The starting design was an antibody Fv directed against a type II toxin-antitoxin system RelE/ParE family toxin from Enterobacterales. All structures and binding effects described here were computed, and none was measured in the laboratory.

Target sequence: MTQILWTGRAVKDLRKLPADDQKAVREKVNAMQLYPDISSLDIKKLTDQDGQYRLRVKSYRVLFVFVNGEPLIVEIQRILRRSSSTY

Starting design: VH: QVQLQQSGPRLVRPSQTLSLTCAISGDSVSTSSSAWSWIRQSPSRGLEWLGRTYYLWRWKDDYAVSVKSRITVNPDTSRNQFTLQLNSVTPEDTALYYCARGSLPYKVFGPPAEYWGQGTLVTVSS VL: QSALTQPASVSGSPGQSITISCTGTSSDFSDDDMVSWYQQHPDKAPKVLLYEDSQRASGVSSRFSGSKSGNTASLTISGLQAEDQADYHCSSHLGSGRTVFGGGTKLTVL

Backbone model:
Amino acid sequence: MTQILWTGRAVKDLRKLPADDQKAVREKVNAMQLYPDISSLDIKKLTDQDGQYRLRVKSYRVLFVFVNGEPLIVEIQRILRRSSSTY
Amino acid sequence: QVQLQQSGPRLVRPSQTLSLTCAISGDSVSTSSSAWSWIRQSPSRGLEWLGRTYYLWRWKDDYAVSVKSRITVNPDTSRNQFTLQLNSVTPEDTALYYCARGSLPYKVFGPPAEYWGQGTLVTVSS
Amino acid sequence: QSALTQPASVSGSPGQSITISCTGTSSDFSDDDMVSWYQQHPDKAPKVLLYEDSQRASGVSSRFSGSKSGNTASLTISGLQAEDQADYHCSSHLGSGRTVFGGGTKLTVL
Repeated sequence: MTQILWTGRAVKDLRKLPADDQKAVREKVNAMQLYPDISSLDIKKLTDQDGQYRLRVKSYRVLFVFVNGEPLIVEIQRILRRSSSTY
Repeated sequence: QVQLQQSGPRLVRPSQTLSLTCAISGDSVSTSSSAWSWIRQSPSRGLEWLGRTYYLWRWKDDYAVSVKSRITVNPDTSRNQFTLQLNSVTPEDTALYYCARGSLPYKVFGPPAEYWGQGTLVTVSS
Repeated sequence: QSALTQPASVSGSPGQSITISCTGTSSDFSDDDMVSWYQQHPDKAPKVLLYEDSQRASGVSSRFSGSKSGNTASLTISGLQAEDQADYHCSSHLGSGRTVFGGGTKLTVL
């Protein structure tokens, strides 16, 4: 299974959200452990500066990258509100 | 309940290797959500984190810059324990040594040193 | 020397609030770094109070609260009690995977 790591900034971003939103984000992020079987998740690749991706959960954008390893690693970098309007 | 039981010598001569063992009950050393650390305490330096080992698709370790050239932290899955090996000790390595277990930072939310061993006072002298 | 600076001692009377500071450099307290706080009574191992800057560990009273702003983290103890007399240590968990501790603060309850 793909493993999930969080940066300290991403942890702090998550903690700022309302409790129900924290749960929703954690659930969708944990579902990425099923990579490559993640077609149900709203994921897009952003304009390439180091291969960054965005997962959408409710009104939030979860920014992440893939880190090579066995198993593959997903590193969660930021959680932003969609009203920030950038990928 | 998770419990950590330390063992090892209390007196080590300069230039020798300090070896301590931390036996784990109530958890597995190979649990991927956990980090296994050594921390020491002395009057002159206070608390000093030395290093950790953890399983993340393979065994990994992180070491403090001050001891990186001399330290090894080893898991032992067959005995469910982890060890500290500190080479080439000097009297400045005299301290109260603790093992600790906590959540792996940047993977699992939780306190990074929630369970502590009882402590082992190690004296380095001739 | 400790990588994080704490006052050597603080004191307060029962019922008061006190704050203990923990100050690092920008390399020790970036926005990505996480702070933990430990309480240590004499002859005992440290006990984690707070982690991830402000999260209370299981069983820790709500009288303990924490914050981090810039290069400074703070532990606040409200409603000070005699059993709060102890040493208090901050630590920072760096993005490199390393951990550093402050020098510790002795709290005296008058």

Numbering is sequential along each chain; H: and L: mark the antibody's heavy and light chains, and unprefixed residues belong to the target. In CDR-H3, H:Tyr106 formed a backbone hydrogen bond with Trp6, while H:Phe109 lay against Trp6, Val11, Leu14 and Arg26. CDR-H2 met Leu5 and the loop around Pro71. The light chain faced a basic helix, pairing acidic side chains with Arg9, Lys12 and Arg15. This design served as the first reference, the running best against which a variant was judged.

## Design 1

With H:Tyr106→Phe and H:Phe109→Met, the predicted hold on the target was looser than the reference's. The substitutions removed a hydroxyl from the ring beside Trp6, Thr7 and Gly8, and replaced the ring against Val11 and Leu14 with a flexible chain. No reliable pose emerged to show which mattered.

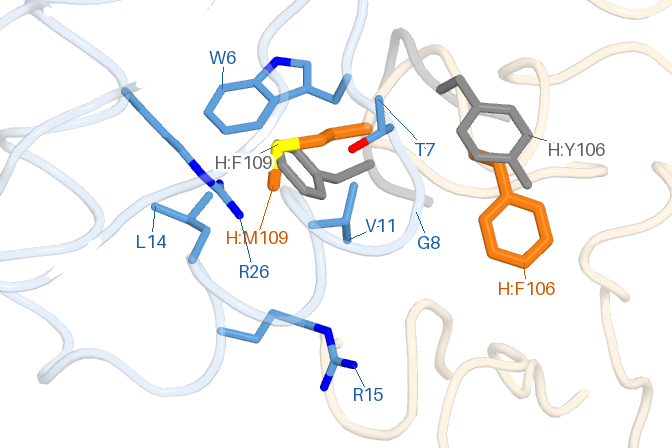
H:Tyr106→Phe and H:Phe109→Met near Trp6, Val11 and Leu14, with old side chains gray, new ones orange and target residues blue. The close-ups each come from a single predicted structure, whose polar contacts are dashed; only those that persist from model to model count as bonds in the text.

## Design 2

The variant with H:Phe109→Leu and L:Asp53→Lys was predicted to bind less strongly. Its placement was uncertain, but L:Asp53 in CDR-L2 had formed a salt bridge with Lys12, so reversing its charge plausibly turned attraction into repulsion.

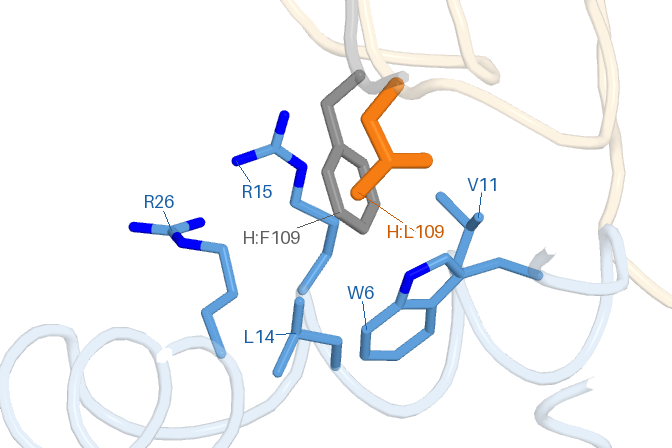
H:Phe109→Leu, overlaid on the reference pose, near Trp6, Val11 and Arg26.

## Design 3

Carrying L:Gly95→Arg, the modelled complex appeared less stable than the reference. This CDR-L3 glycine had made no consistent target contact, and the variant could not be placed reliably, leaving the loss unexplained.

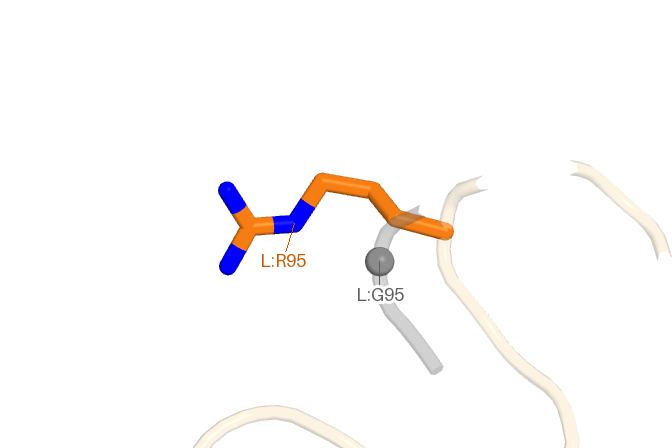
L:Gly95→Arg, with no target residue close enough to be drawn.

## Design 4

Against the reference, H:Leu56→His with H:Lys107→Asn lost on predicted binding. Both original side chains had rested against Leu5 on the target's strand. Histidine and asparagine offer less aliphatic surface and may have covered it poorly, although no dependable pose confirmed this.

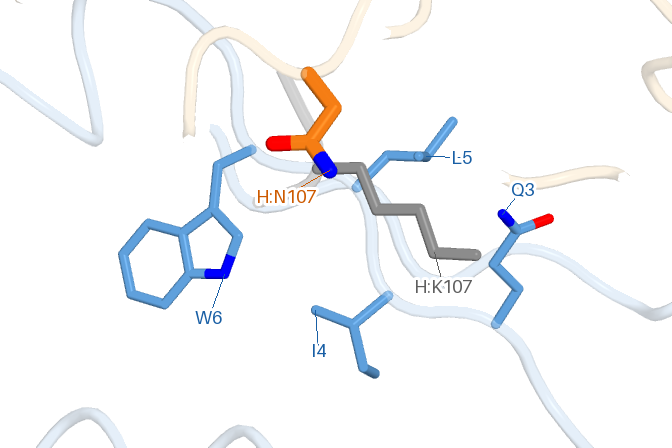
H:Lys107→Asn beside Gln3, Ile4, Leu5 and Trp6.

## Design 5

Next came H:Trp57→Lys with L:Gln55→Lys, which diminished predicted binding. H:Trp57 had covered Gly69, Glu70, Pro71 and Ile73, and L:Gln55 had lain against Arg15. The new arrangement was unresolved, but losing a broad ring and placing a positive charge beside arginine could each have been costly.

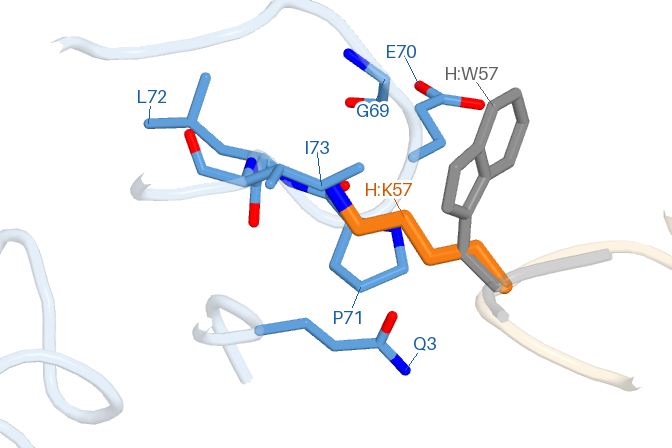
H:Trp57→Lys, overlaid on the reference pose, near Glu70, Pro71 and Ile73.

## Design 6

The model suggested that H:Lys60→Arg with L:Met34→Leu left affinity higher than before, and this design became the reference. In CDR-L1, leucine kept methionine's contacts with Gly8 and Val11 and added Lys12, against which L:Asp53 now also packed. H:Arg60 only grazed Glu70 and Pro71. The branched leucine may have fitted the helix better, though this comparison did not separate the substitutions.

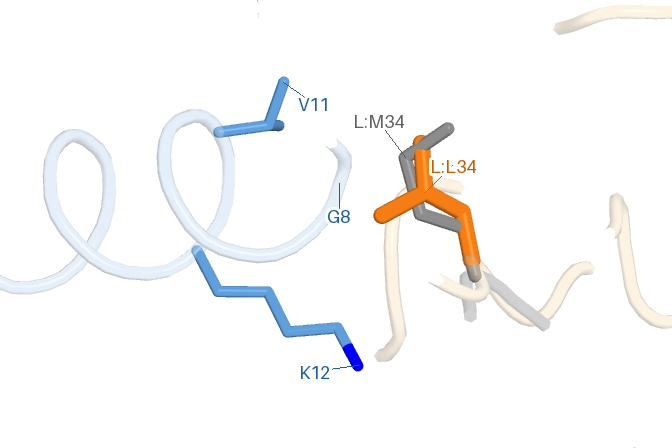
L:Met34→Leu beside Gly8, Val11 and Lys12.

## Design 7

With H:Arg60→Lys and H:Tyr106→Leu, the predicted hold was firmer, and both were carried forward. The restored lysine made no consistent contact. H:Leu106 kept the backbone hydrogen bond to Trp6 and leaned on that residue, whereas tyrosine had covered Thr7 and Gly8. A main-chain bond needs no aromatic ring, which may explain why leucine was accommodated.

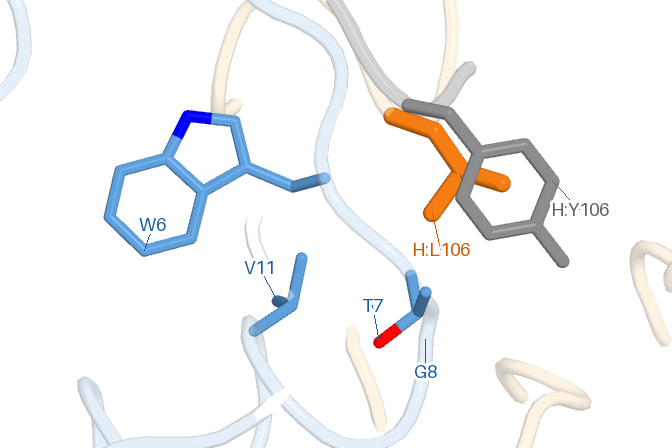
H:Tyr106→Leu beside Trp6, Thr7 and Gly8.

## Design 8

The variant combining H:Leu106→Tyr, H:Lys107→Thr and L:Glu52→Tyr was expected to bind far less strongly, and it yielded no trustworthy pose. In the reference, H:Lys107 had hydrogen-bonded to Gln3 and touched Leu5, while L:Glu52 had met Val11 and formed a salt bridge with Arg15. A bulky, neutral tyrosine cannot replace that charge pair, one possible source of the loss.

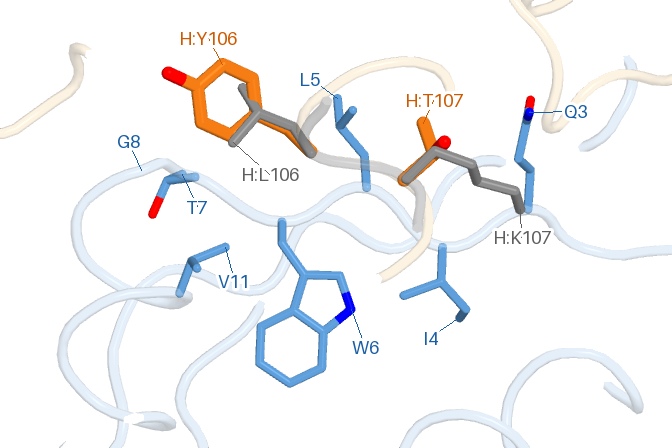
H:Leu106→Tyr and H:Lys107→Thr near Gln3, Leu5 and Trp6.

## Design 9

Carrying H:Lys60→Arg alone, the computed complex appeared less stable than the reference. Arginine again merely brushed Glu70 and Pro71, which did not explain the penalty. The result nevertheless suggested that L:Leu34 had driven the gain in design 6, and that restoring lysine had helped design 7.

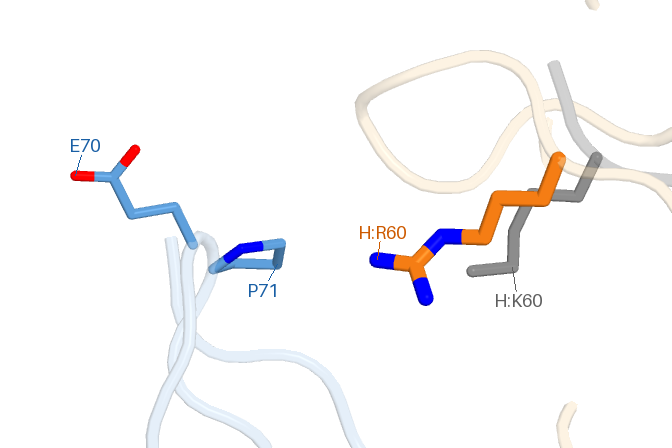
H:Lys60→Arg near Glu70 and Pro71.

## Design 10

Against the reference, H:Leu106→Tyr, H:Lys107→Thr and L:Asp33→Ser together won on predicted binding, and all were retained. Tyrosine again covered Trp6, Thr7 and Gly8, while threonine gave up the Gln3 bond and only skimmed the strand. L:Ser33 preserved the backbone hydrogen bond to Lys12, L:Asp32 gained one to the Gly8 backbone, and L:Asp53 lost its packing against Lys12.

Design 8 had the same heavy chain, so the contrast arose in the light chain, from keeping L:Glu52, introducing L:Ser33, or both.

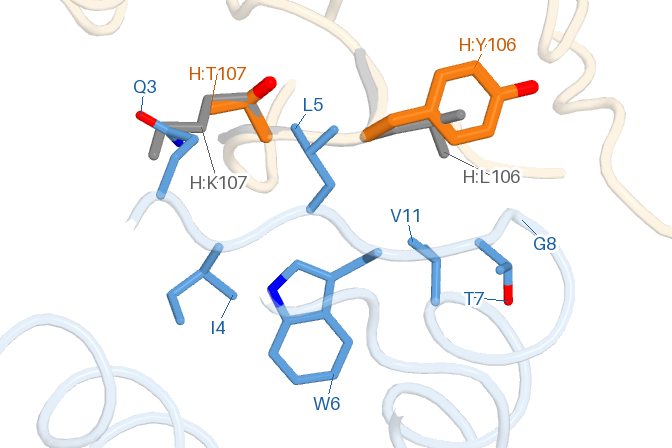
H:Leu106→Tyr and H:Lys107→Thr near Leu5, Trp6, Thr7 and Gly8.

## Design 11

H:Thr107→Ile was then examined with H:Phe109→Leu. Predicted binding was essentially unaffected, and the reference stood. Isoleucine remained at the strand's margin, and leucine reached Trp6 and Arg26 but no longer Val11, Leu14 or Arg15. The salt bridge from L:Asp31 to Arg9 and the contact of L:Leu34 with Lys12 also disappeared. The contacts did not show why these losses were tolerated.

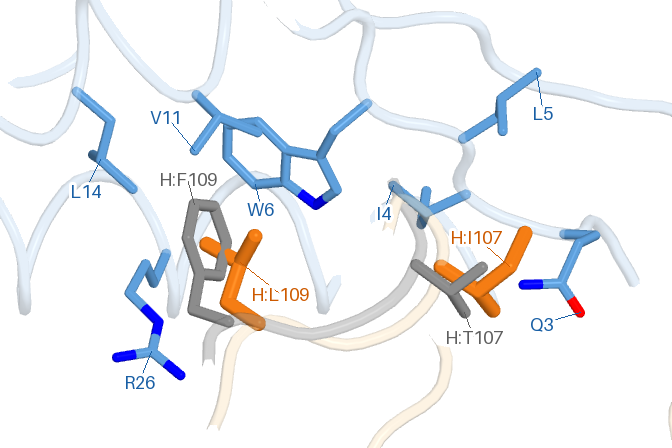
H:Thr107→Ile and H:Phe109→Leu near Leu5, Trp6 and Arg26.

## Design 12

The model suggested that L:Asp53→Ser with L:Gln55→Leu left affinity far lower than before. Serine removed the charge that had paired with Lys12, and leucine removed a polar amide beside Arg15. Although the pose was uncertain, the result was consistent with this helix favoring acidic and polar partners.

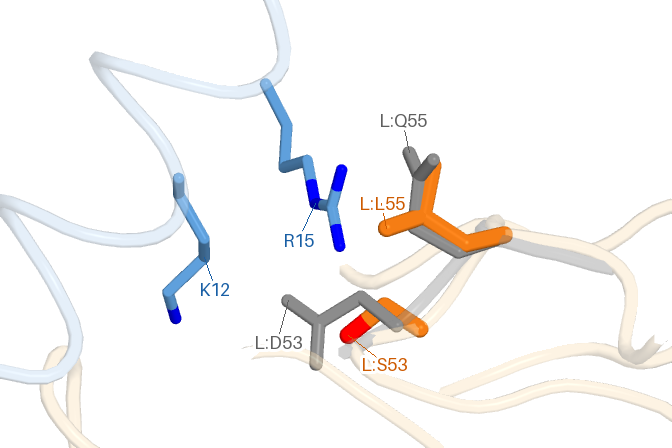
L:Asp53→Ser and L:Gln55→Leu, overlaid on the reference pose, near Lys12 and Arg15.

## Design 13

With H:Phe109→Trp, the predicted hold was far looser than the reference's. Tryptophan still met Trp6, Val11, Leu14 and Arg26, losing only Arg15, and the light chain even gained contacts with Arg9 and Lys12. These changes hardly accounted for so large a drop; the bigger ring may have strained the fit between strand and helix.

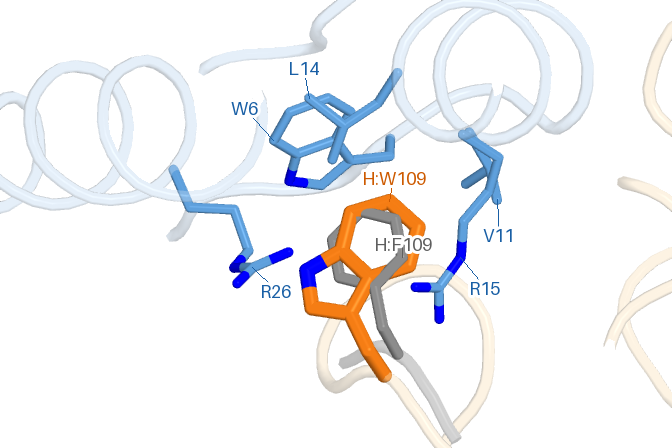
H:Phe109→Trp among Trp6, Val11, Leu14, Arg15 and Arg26.

## Design 14

The variant with H:Trp57→Gly and L:Gln55→Lys was predicted to bind much less strongly and could not be positioned with confidence. Glycine removed the ring that now rested on Met1 and Pro71, while lysine again risked repelling Arg15. As in design 5, the two positions changed together, so neither could be singled out.

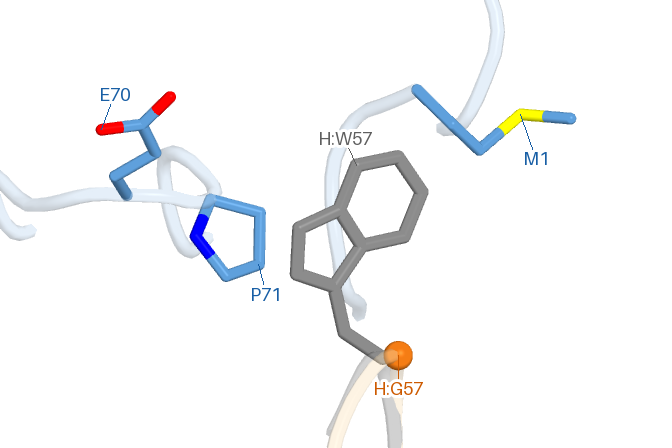
H:Trp57→Gly, overlaid on the reference pose, near Met1, Glu70 and Pro71.

## Design 15

Carrying H:Leu56→Ser and H:Phe109→Val, the modelled complex appeared about as stable as the reference, which was kept. H:Ser56 stayed peripheral, and valine scarcely reached Arg26. However, neighboring H:Val108 now met Trp6 and Val11, and H:Lys60 bonded to the Glu70 backbone. These gains may have offset both the missing ring and the light chain's lost polar contacts with Arg9 and Lys12.

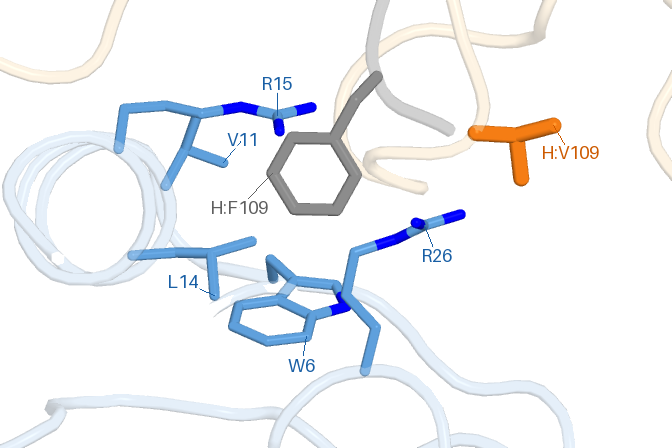
H:Phe109→Val near Trp6, Val11 and Arg26.

## Design 16

Against the reference, L:Gly95→Arg won on predicted binding and was carried forward. Where glycine had offered no contact, arginine lay against Leu5 and Thr7, suggesting that its reach mattered more than its charge. This apparently outweighed losing the Arg9 salt bridge and the contacts of L:Ser33 and L:Leu34 with Lys12. The same substitution had been unfavorable in design 3, so its benefit seemed to depend on the intervening changes.

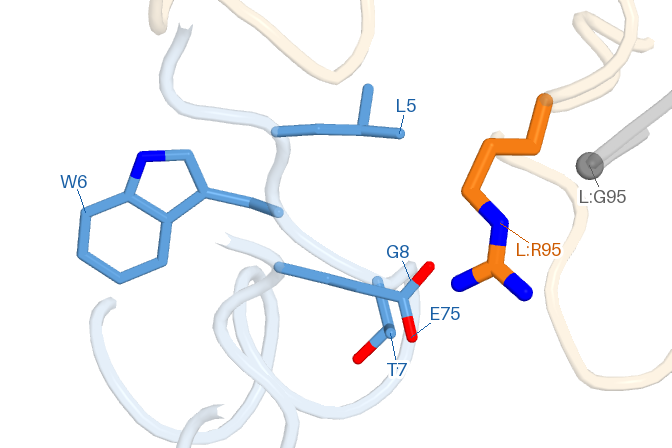
L:Gly95→Arg near Leu5, Thr7 and Glu75.

## Design 17

L:Asp32→Thr was examined with L:Leu34→Met, and predicted binding was greatly diminished. Aspartate had hydrogen-bonded to the Gly8 backbone, and leucine had rested on Val11. No reliable pose was obtained, but threonine may have failed to keep that bond, while methionine reversed the likely gain of design 6.

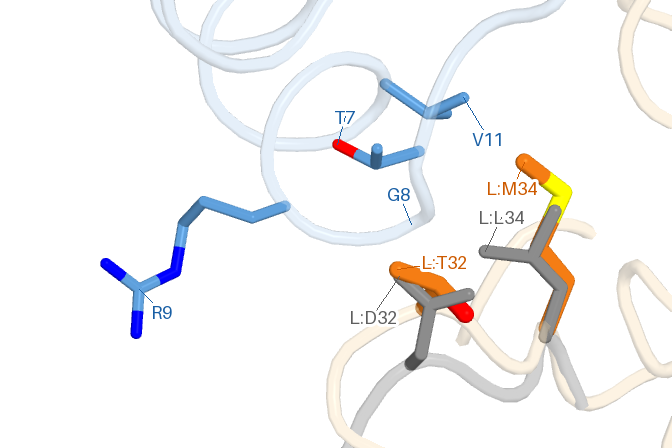
L:Asp32→Thr and L:Leu34→Met, overlaid on the reference pose, near Gly8, Arg9 and Val11.

## What the predictions favored

Design 16 ranked best overall, with far better predicted binding than the start, from which it differed by H:Lys107→Thr, L:Asp33→Ser, L:Met34→Leu and L:Gly95→Arg.

Final design: VH: QVQLQQSGPRLVRPSQTLSLTCAISGDSVSTSSSAWSWIRQSPSRGLEWLGRTYYLWRWKDDYAVSVKSRITVNPDTSRNQFTLQLNSVTPEDTALYYCARGSLPYTVFGPPAEYWGQGTLVTVSS VL: QSALTQPASVSGSPGQSITISCTGTSSDFSDDSLVSWYQQHPDKAPKVLLYEDSQRASGVSSRFSGSKSGNTASLTISGLQAEDQADYHCSSHLRSGRTVFGGGTKLTVL

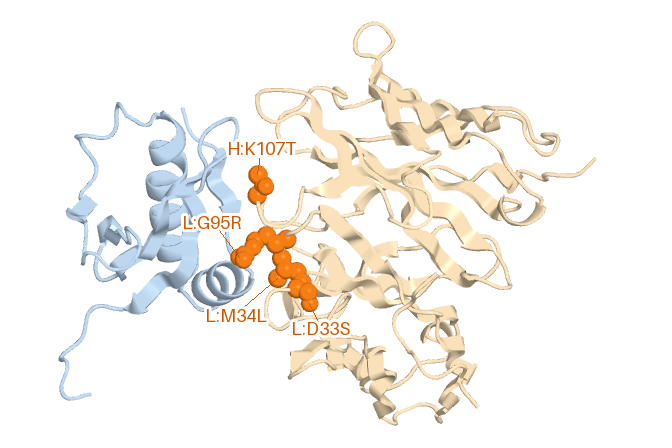
The final complex, with the target pale blue, the binder pale orange and side chains that differ from the start shown as orange spheres.

Along the target's basic helix, the predictions favored acidic and polar partners: L:Glu52 and L:Gln55 at Arg15, L:Asp53 at Lys12, and L:Asp32 at the Gly8 backbone, with the aliphatic L:Leu34 covering Val11. Along the strand, they favored a backbone bond from H:Tyr106 to Trp6, which leucine could also supply, and the long side chain of L:Arg95 over Leu5 and Thr7, though only in the later background. H:Trp57 provided a broad surface against the N-terminus and Pro71, and H:Lys60 bonded to Gln3. H:Phe109 spanned the patch around Trp6, Val11 and Leu14, although smaller aliphatic residues tied with it in some combinations.

The predictions argued against tryptophan at H:109 and arginine at H:60. With less certainty about individual positions, they also disfavored removing the H:Trp57 ring, neutralizing L:Asp32, L:Glu52 or L:Asp53, and placing positive charge opposite Lys12 or Arg15.